Biochemist: The antibody Fv covers a helical patch and an adjoining loop on a transcriptional repressor from Verrucomicrobiota.

The target is: MNCSSPSKKLDYALAVLKERGHRLTSPRRAILELMAEESRPLAAEDIRKQVERQNPCDLATVYRNMDTCLDAGIVQKCMLENGKILFELVGEHDHHHHIICRKCERTERINLCLADEMEEIATSLGFTEVDHVMELYGVCGDCRKAS

The starting Fv is: VH: EVQLVESGGGLIQPGGSLRLSCVVSGFTISDYAVSWIRQAPGKGLEWVSVIFSDGDTDYADSVKGRFTISRDSSQNTLYLQMNSLRAEDTAVYYCARQISALDAWGQGTLVTVSS VL: DIQMTQSPSPLSASVGDRVTITCQASQDIYNELNWYQQKPGKAPKLLIHDASTLQAGVPSRFSGSGSGTDFTFTISSLQPEDIATYYCQQDLNTPWTFGGGTKVEIK

Predicted starting complex, target first:
Amino acid sequence: MNCSSPSKKLDYALAVLKERGHRLTSPRRAILELMAEESRPLAAEDIRKQVERQNPCDLATVYRNMDTCLDAGIVQKCMLENGKILFELVGEHDHHHHIICRKCERTERINLCLADEMEEIATSLGFTEVDHVMELYGVCGDCRKAS
Amino acid sequence: EVQLVESGGGLIQPGGSLRLSCVVSGFTISDYAVSWIRQAPGKGLEWVSVIFSDGDTDYADSVKGRFTISRDSSQNTLYLQMNSLRAEDTAVYYCARQISALDAWGQGTLVTVSS
Amino acid sequence: DIQMTQSPSPLSASVGDRVTITCQASQDIYNELNWYQQKPGKAPKLLIHDASTLQAGVPSRFSGSGSGTDFTFTISSLQPEDIATYYCQQDLNTPWTFGGGTKVEIK
Repeated sequence: MNCSSPSKKLDYALAVLKERGHRLTSPRRAILELMAEESRPLAAEDIRKQVERQNPCDLATVYRNMDTCLDAGIVQKCMLENGKILFELVGEHDHHHHIICRKCERTERINLCLADEMEEIATSLGFTEVDHVMELYGVCGDCRKAS
Repeated sequence: EVQLVESGGGLIQPGGSLRLSCVVSGFTISDYAVSWIRQAPGKGLEWVSVIFSDGDTDYADSVKGRFTISRDSSQNTLYLQMNSLRAEDTAVYYCARQISALDAWGQGTLVTVSS
Repeated sequence: DIQMTQSPSPLSASVGDRVTITCQASQDIYNELNWYQQKPGKAPKLLIHDASTLQAGVPSRFSGSGSGTDFTFTISSLQPEDIATYYCQQDLNTPWTFGGGTKVEIK
């Protein structure tokens, strides 16, 4: 399994939305471009703020686009322990996992392409249509130093 | 077995109105973007209008304000209402479905606008 | 609006020849370029989407390449049944636009 590059994730996301008959508007492209370039999940307000620099974009627009992308499987949620939702663009066959700081909510993507190996193990045990869910929680270096 | 079948073409005088229909089978019309494309006699292809899966629409500048695209999901049918017709609207009108591109086309219906 | 300039038009070639048609976009359209074949009296048929991806059931003598603004469509060995007009089309932004077409004739 590959860990998709930003340009591949963008191309895949645009292709999926196009195939589902969605219009690829300037705000939508700007949102997807931003998310493809970011290495970590983003809150909707952060997406809005950065996109607004180039395109009119209110929070309702961001949430509508996130709903569309979630339904299409090209965005995933990352939930902080307090229930705050972050959004991340995913590529084809991309397996995204996060480590989340319990104290400051710093969120890092775990950049390991483990899905092929895990799927091969499940298949060798006779399973098909394999999915998994994994989030990690810990304390980041900055928060450990501050204590 | 995807099929698109246009109808409603004919001869009309300038300023007149006409409604084209495109009955589709083998797919649900509201799951895809579907378009009208036209071709004047001896000329190239010109995109006319699209309706996206969420119902959003767009039009070529040459028809904006005069033509209206719509669909009826219960009848799996695409429509093009053409008002204020002009001689330059004379063409074969195709309906087409988009997946990666316009992958399925009807056989077209001829609209002739003649004064 | 994105203009598509297609050349040559028309084109005459012999059976077995390699045929090349080019298409130039007025701005970067990435790989959002499609190729269609239209035989006389028939609806267009999609041959290639996303610049280079061959549609299922299309013979392998057809190919496409390019990205950005410059695109190429190739028939590696022209067959009598390939007499048609070929169109490029961008679908990055509405209005979606077609090239002017290239009529391919057999000498």

What holds them together?

Structural biologist: Numbering sequentially along each chain, target Lys18 pairs with light Glu32 and light Asp91, and target Arg23 with heavy Asp56 and heavy Asp58. Heavy Phe52 lies against the target's Gly21 to Arg23 loop. All structures and effects here come from a prediction model's assessment of the interface, and none is confirmed by experiment. I call antibody residues heavy or light; the rest are the target's.

Biochemist: The first candidate is heavy S100R + light E32Q. What happens?

Structural biologist: Heavy Ser100 hydrogen-bonds to Glu19 and, through its backbone, to Lys18, the partner of light Glu32. Predicted binding is improved, making this the baseline. The arginine keeps the backbone bond, rests against Ala15 and forms a salt bridge with Glu19, while the glutamine hydrogen-bonds to Lys18. The new charge pair may be responsible, but neither change is tested alone.

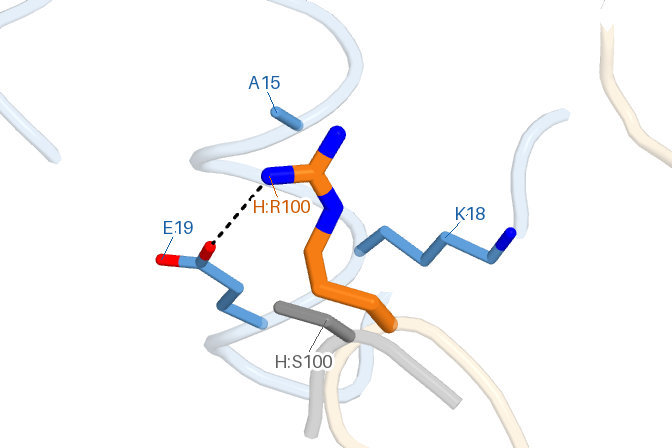
Heavy S100R beside Ala15, Lys18 and Glu19, with the old side chain gray, the new one orange and target residues blue. Each close-up shows one of several predicted models, with close polar atoms joined by dashes; the text follows the consensus of the predictions, so the two can differ.

Biochemist: What about heavy Y32V + heavy D56G?

Structural biologist: Heavy Tyr32 only grazes Glu19 and Gly21, whereas heavy Asp56 has its salt bridge to Arg23. The pair reduces predicted binding. Valine stays peripheral, and glycine cannot bridge to Arg23, which also loses contacts with heavy Asp58 and light Thr94. That looser hold probably outweighs new contacts at light Tyr30.

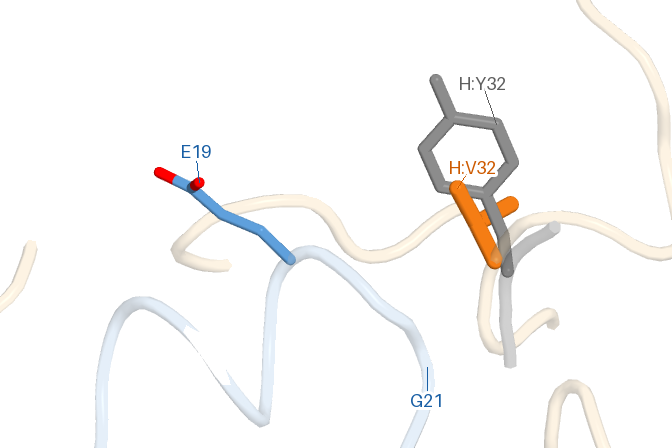
Heavy Y32V near target Glu19 and Gly21.

Biochemist: And heavy I99L, in CDR-H3?

Structural biologist: Heavy Ile99 rests against Glu19. Predicted binding is essentially unchanged, so the baseline stays. Leucine makes the same contact, and a new backbone hydrogen bond from heavy Thr57 to Arg23 brings no evident benefit.

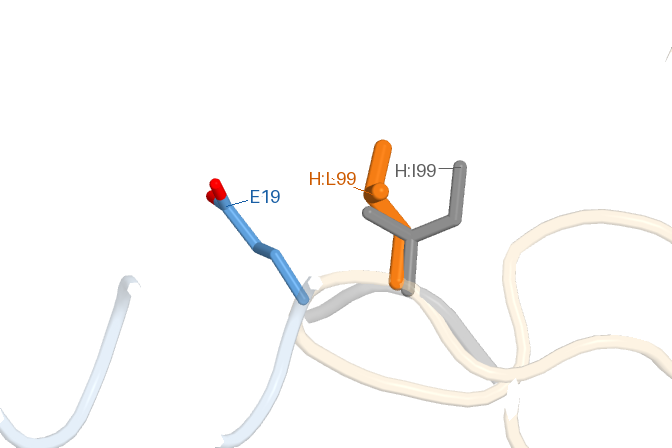
Heavy I99L beside target Glu19.

Biochemist: How does heavy I99D + light N93D fare?

Structural biologist: The isoleucine touches Glu19, while light Asn93, in CDR-L3, has no consistent partner. Here predicted binding is improved, and both changes join the baseline. Light Asp93 forms a salt bridge with Arg29, and light Tyr30 gains contacts with Leu10, Leu14 and Glu33. Heavy Asp99 sits near the likewise negative Glu19, so the light-chain gains seem the likelier explanation, though the changes are not separated.

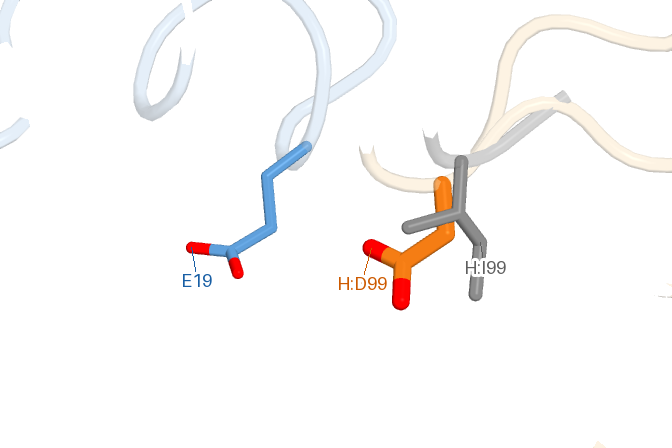
Heavy I99D beside target Glu19.

Biochemist: What does heavy D99P do?

Structural biologist: It removes that aspartate beside Glu19. Predicted binding is greatly reduced. The repulsion is gone and a hydrogen bond links the proline's backbone to that of Glu19, so the contacts don't explain the loss. Proline's rigid ring may strain CDR-H3.

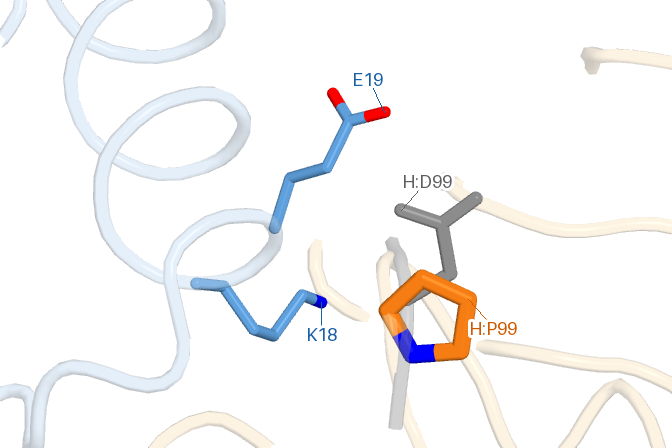
Heavy D99P with target Lys18 and Glu19.

Biochemist: And heavy F52N + light N31V?

Structural biologist: In this baseline, heavy Phe52 lies against His22 and Arg23, and light Asn31 against Asp11. There is a large reduction in predicted binding. The model cannot place the antibody reliably, so new contacts are unknown. Losing the aromatic face against the loop is a plausible cause, but the valine could contribute.

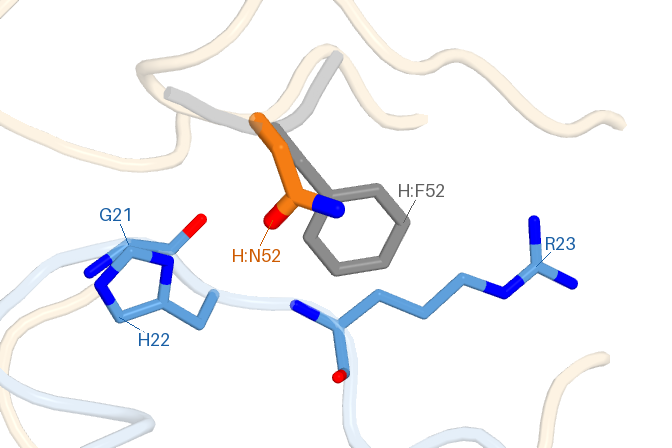
Heavy F52N laid onto the earlier design's pose, with target Gly21, His22 and Arg23.

Biochemist: What comes of heavy D31L + heavy S53G?

Structural biologist: Heavy Asp31 skims Glu19 through Gly21, and heavy Ser53 hydrogen-bonds to the backbones of Arg20 and Gly21. Predicted binding is about the same, and neither change is kept. Leucine remains marginal, while glycine preserves the bond between its backbone and that of Gly21, suggesting the serine hydroxyl is dispensable.

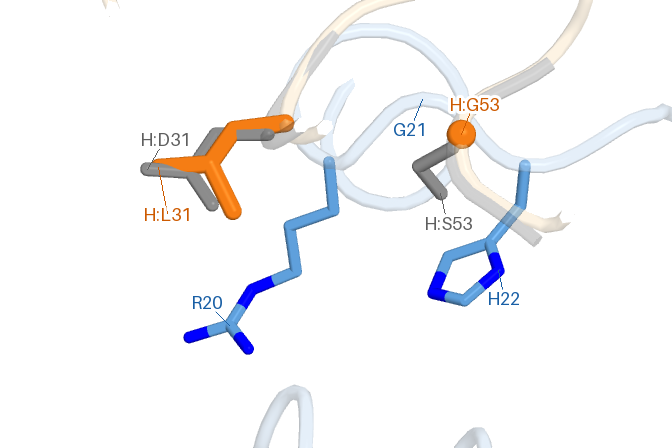
Heavy S53G and heavy D31L with target Arg20, Gly21 and His22.

Biochemist: How about heavy S53I + heavy D58Q?

Structural biologist: The serine holds the loop backbone, and heavy Asp58, also in CDR-H2, pairs with Arg23. Together the changes sharply reduce predicted binding. Isoleucine contacts Glu19 instead, glutamine finds no stable partner, and light Thr94 loses its bond to Arg23. Since glycine is tolerated at heavy 53, branched bulk may displace the loop, although the lost charge could matter as much.

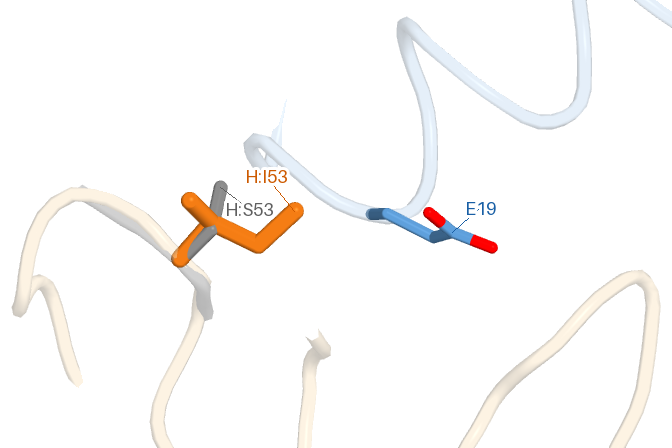
Heavy S53I near target Glu19, with the old binder laid onto the new pose.

Biochemist: What happens with light Y30W, in CDR-L1?

Structural biologist: Light Tyr30 covers Leu10 and Leu14 and hydrogen-bonds to Glu33. With tryptophan, predicted binding is improved, and this becomes the baseline. The Glu33 bond goes, but the ring touches all three residues and reaches Arg29, which gains a hydrogen bond from the backbone of light Leu92. Broader coverage of this partly hydrophobic patch appears worth more than the hydroxyl.

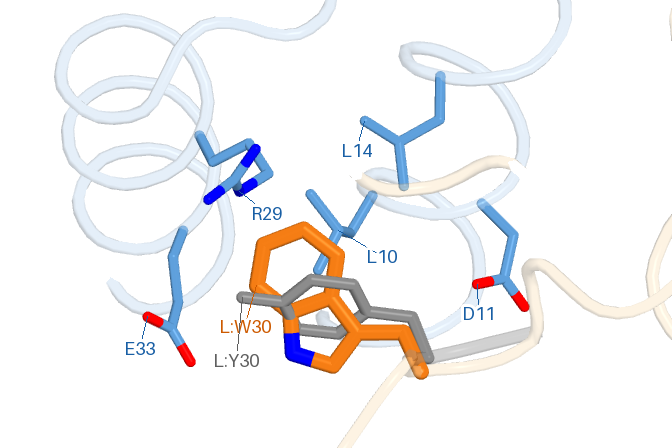
Light Y30W among target Leu10, Asp11, Leu14, Arg29 and Glu33.

Biochemist: And heavy Y32H?

Structural biologist: That CDR-H1 tyrosine hardly reaches Glu19 and Gly21. The change leaves predicted binding roughly unchanged and is not carried forward. Histidine is similarly remote, which probably explains the indifference, even though heavy Ala33 loses its contact with Gly21.

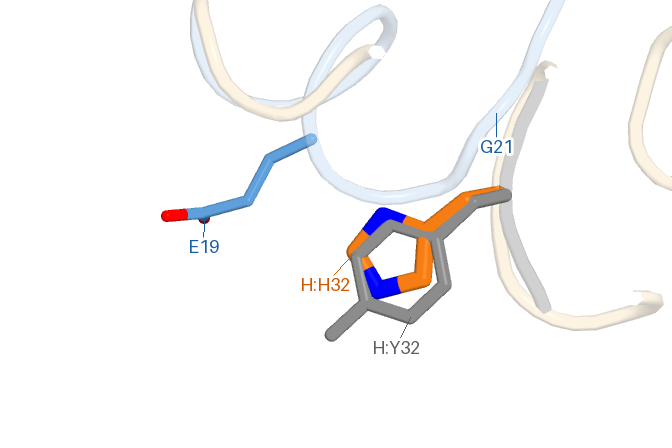
Heavy Y32H near target Glu19 and Gly21.

Biochemist: What about heavy F52Y + light W30Y?

Structural biologist: The phenylalanine lines Gly21 through Arg23, and the tryptophan spans the leucine patch and Arg29. Predicted binding is strongly reduced. Heavy Tyr52 touches the same loop residues, but Arg23 loses contacts with heavy Asp58 and light Thr94. Light Tyr30 regains the Glu33 bond and gives up Arg29. Undoing the tryptophan gain probably explains part of the drop, and the hydroxyl at heavy 52 may disturb Arg23.

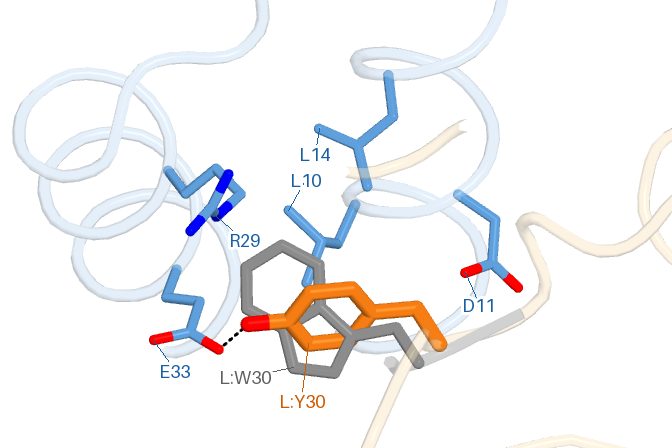
Light W30Y among target Leu10, Asp11, Leu14, Arg29 and Glu33.

Biochemist: How does heavy Q98W + light D50W do?

Structural biologist: Heavy Gln98 just brushes Lys18, while light Asp50, in CDR-L2, forms a salt bridge with it. This candidate's predicted binding is much reduced. Heavy Trp98 leans on Lys18, and light Trp50 meets Ala15, which heavy Arg100 no longer covers. The bulky rings seem a poor substitute for an acid beside the lysine.

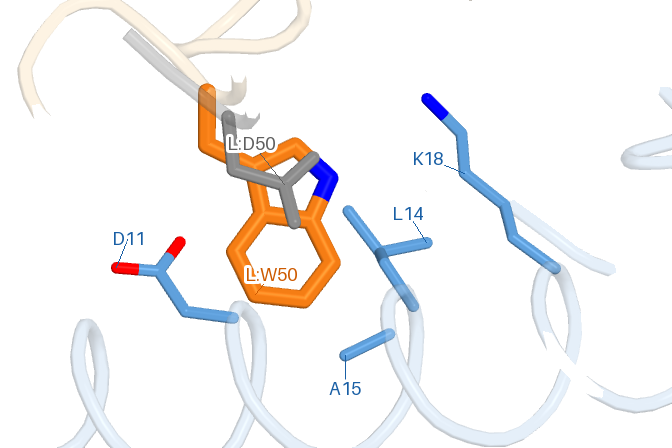
Light D50W with target Asp11, Leu14, Ala15 and Lys18.

Biochemist: And heavy T57H?

Structural biologist: Heavy Thr57 makes only glancing contact with Arg23. Predicted binding is effectively unchanged, so the baseline stands. Histidine engages no further, suggesting this side chain matters little.

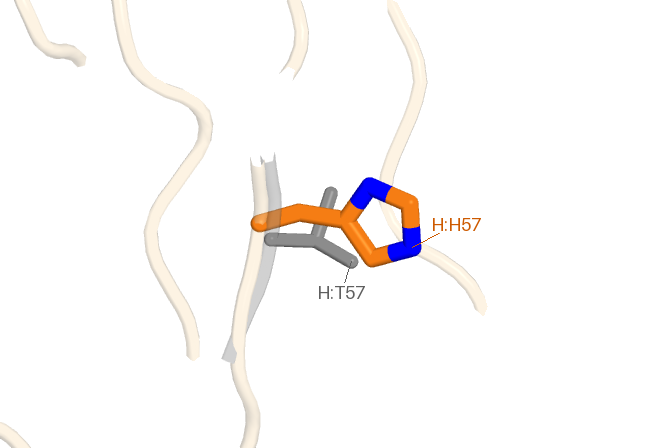
Heavy T57H, with no target residue close enough to be drawn.

Biochemist: What does light N31Q do?

Structural biologist: Light Asn31 sits against Asp11. Lengthening it reduces predicted binding. Glutamine touches the same residue, so the contacts offer no explanation; perhaps the extra methylene fits less comfortably.

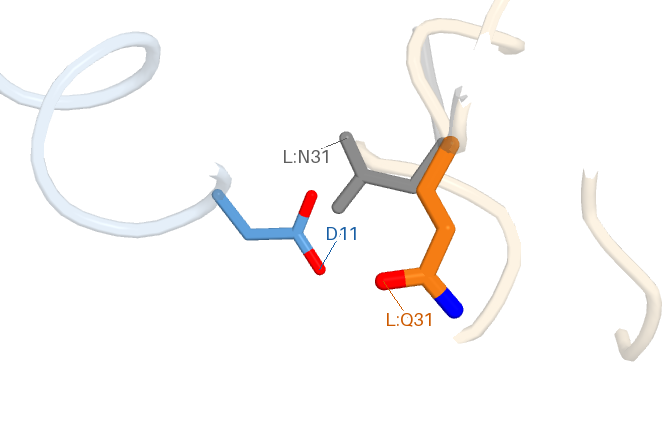
Light N31Q beside target Asp11.

Biochemist: What about heavy D56W + light D91Y?

Structural biologist: These aspartates form salt bridges with Arg23 and Lys18, respectively. Predicted binding is severely reduced, and no dependable arrangement of the complex emerges. Lost charge pairing, added bulk or both could be responsible, at either site.

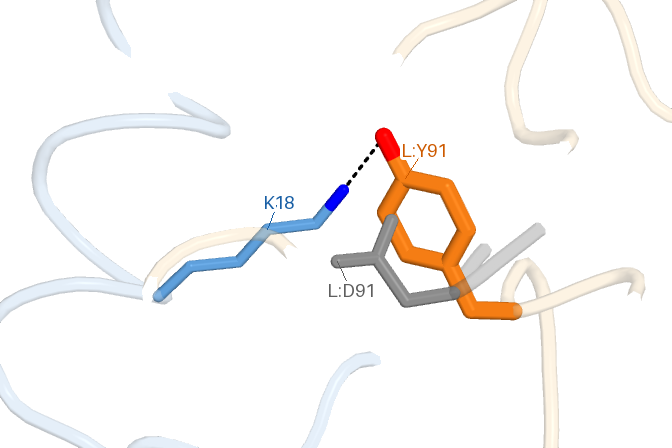
Light D91Y beside target Lys18.

Biochemist: And heavy A33E + heavy F52Q?

Structural biologist: Both original residues lie against Gly21, with the phenylalanine extending to His22 and Arg23. Again predicted binding is greatly reduced, and the placement is too uncertain to read contacts from. Glutamate may crowd the close approach to Gly21, while glutamine lacks the flat aromatic surface.

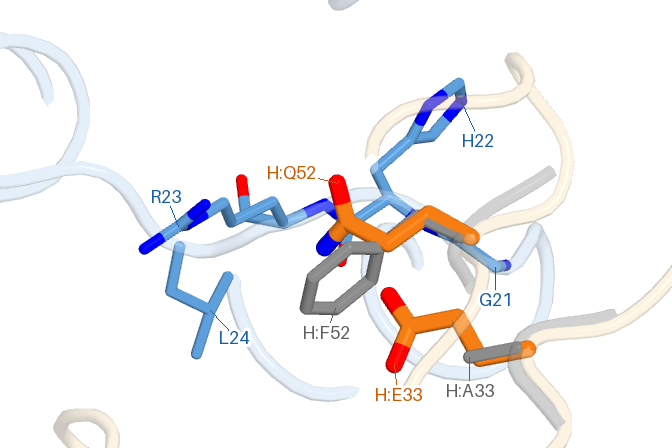
Heavy F52Q and heavy A33E laid onto the earlier design's pose, with target Gly21 through Leu24.

Biochemist: Which design is best overall?

Structural biologist: The one carrying heavy I99D + heavy S100R + light Y30W + light E32Q + light N93D. Its predicted binding is greatly improved over the start, and its interface is modelled with confidence.

Its sequence is: VH: EVQLVESGGGLIQPGGSLRLSCVVSGFTISDYAVSWIRQAPGKGLEWVSVIFSDGDTDYADSVKGRFTISRDSSQNTLYLQMNSLRAEDTAVYYCARQDRALDAWGQGTLVTVSS VL: DIQMTQSPSPLSASVGDRVTITCQASQDIWNQLNWYQQKPGKAPKLLIHDASTLQAGVPSRFSGSGSGTDFTFTISSLQPEDIATYYCQQDLDTPWTFGGGTKVEIK

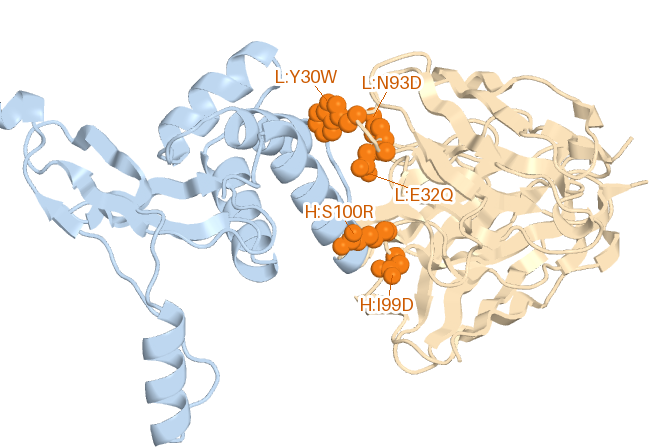
The whole final complex, with the target pale blue, the binder pale orange and side chains that differ from the start as orange spheres.

Biochemist: So what does this target want from a binder?

Structural biologist: The predictions favor acids facing its basic residues: light Asp50 and light Asp91 at Lys18, heavy Asp56 and heavy Asp58 at Arg23, and light Asp93 at Arg29. Heavy Arg100 complements Glu19, and light Gln32 offers Lys18 a neutral hydrogen bond. Those preferences are inferred from paired changes. The clearest single gain is tryptophan at light 30, over Leu10 and Leu14.

Along the Gly21 loop, the predictions favor phenylalanine at heavy 52, with small residues at heavy 33 and 53. Heavy 31, 32 and 57 are peripheral and appear to offer little. The changes to avoid are proline at heavy 99, glutamine at light 31, and probably any that crowd the loop or trade the acids around Lys18 and Arg23 for bulky aromatics.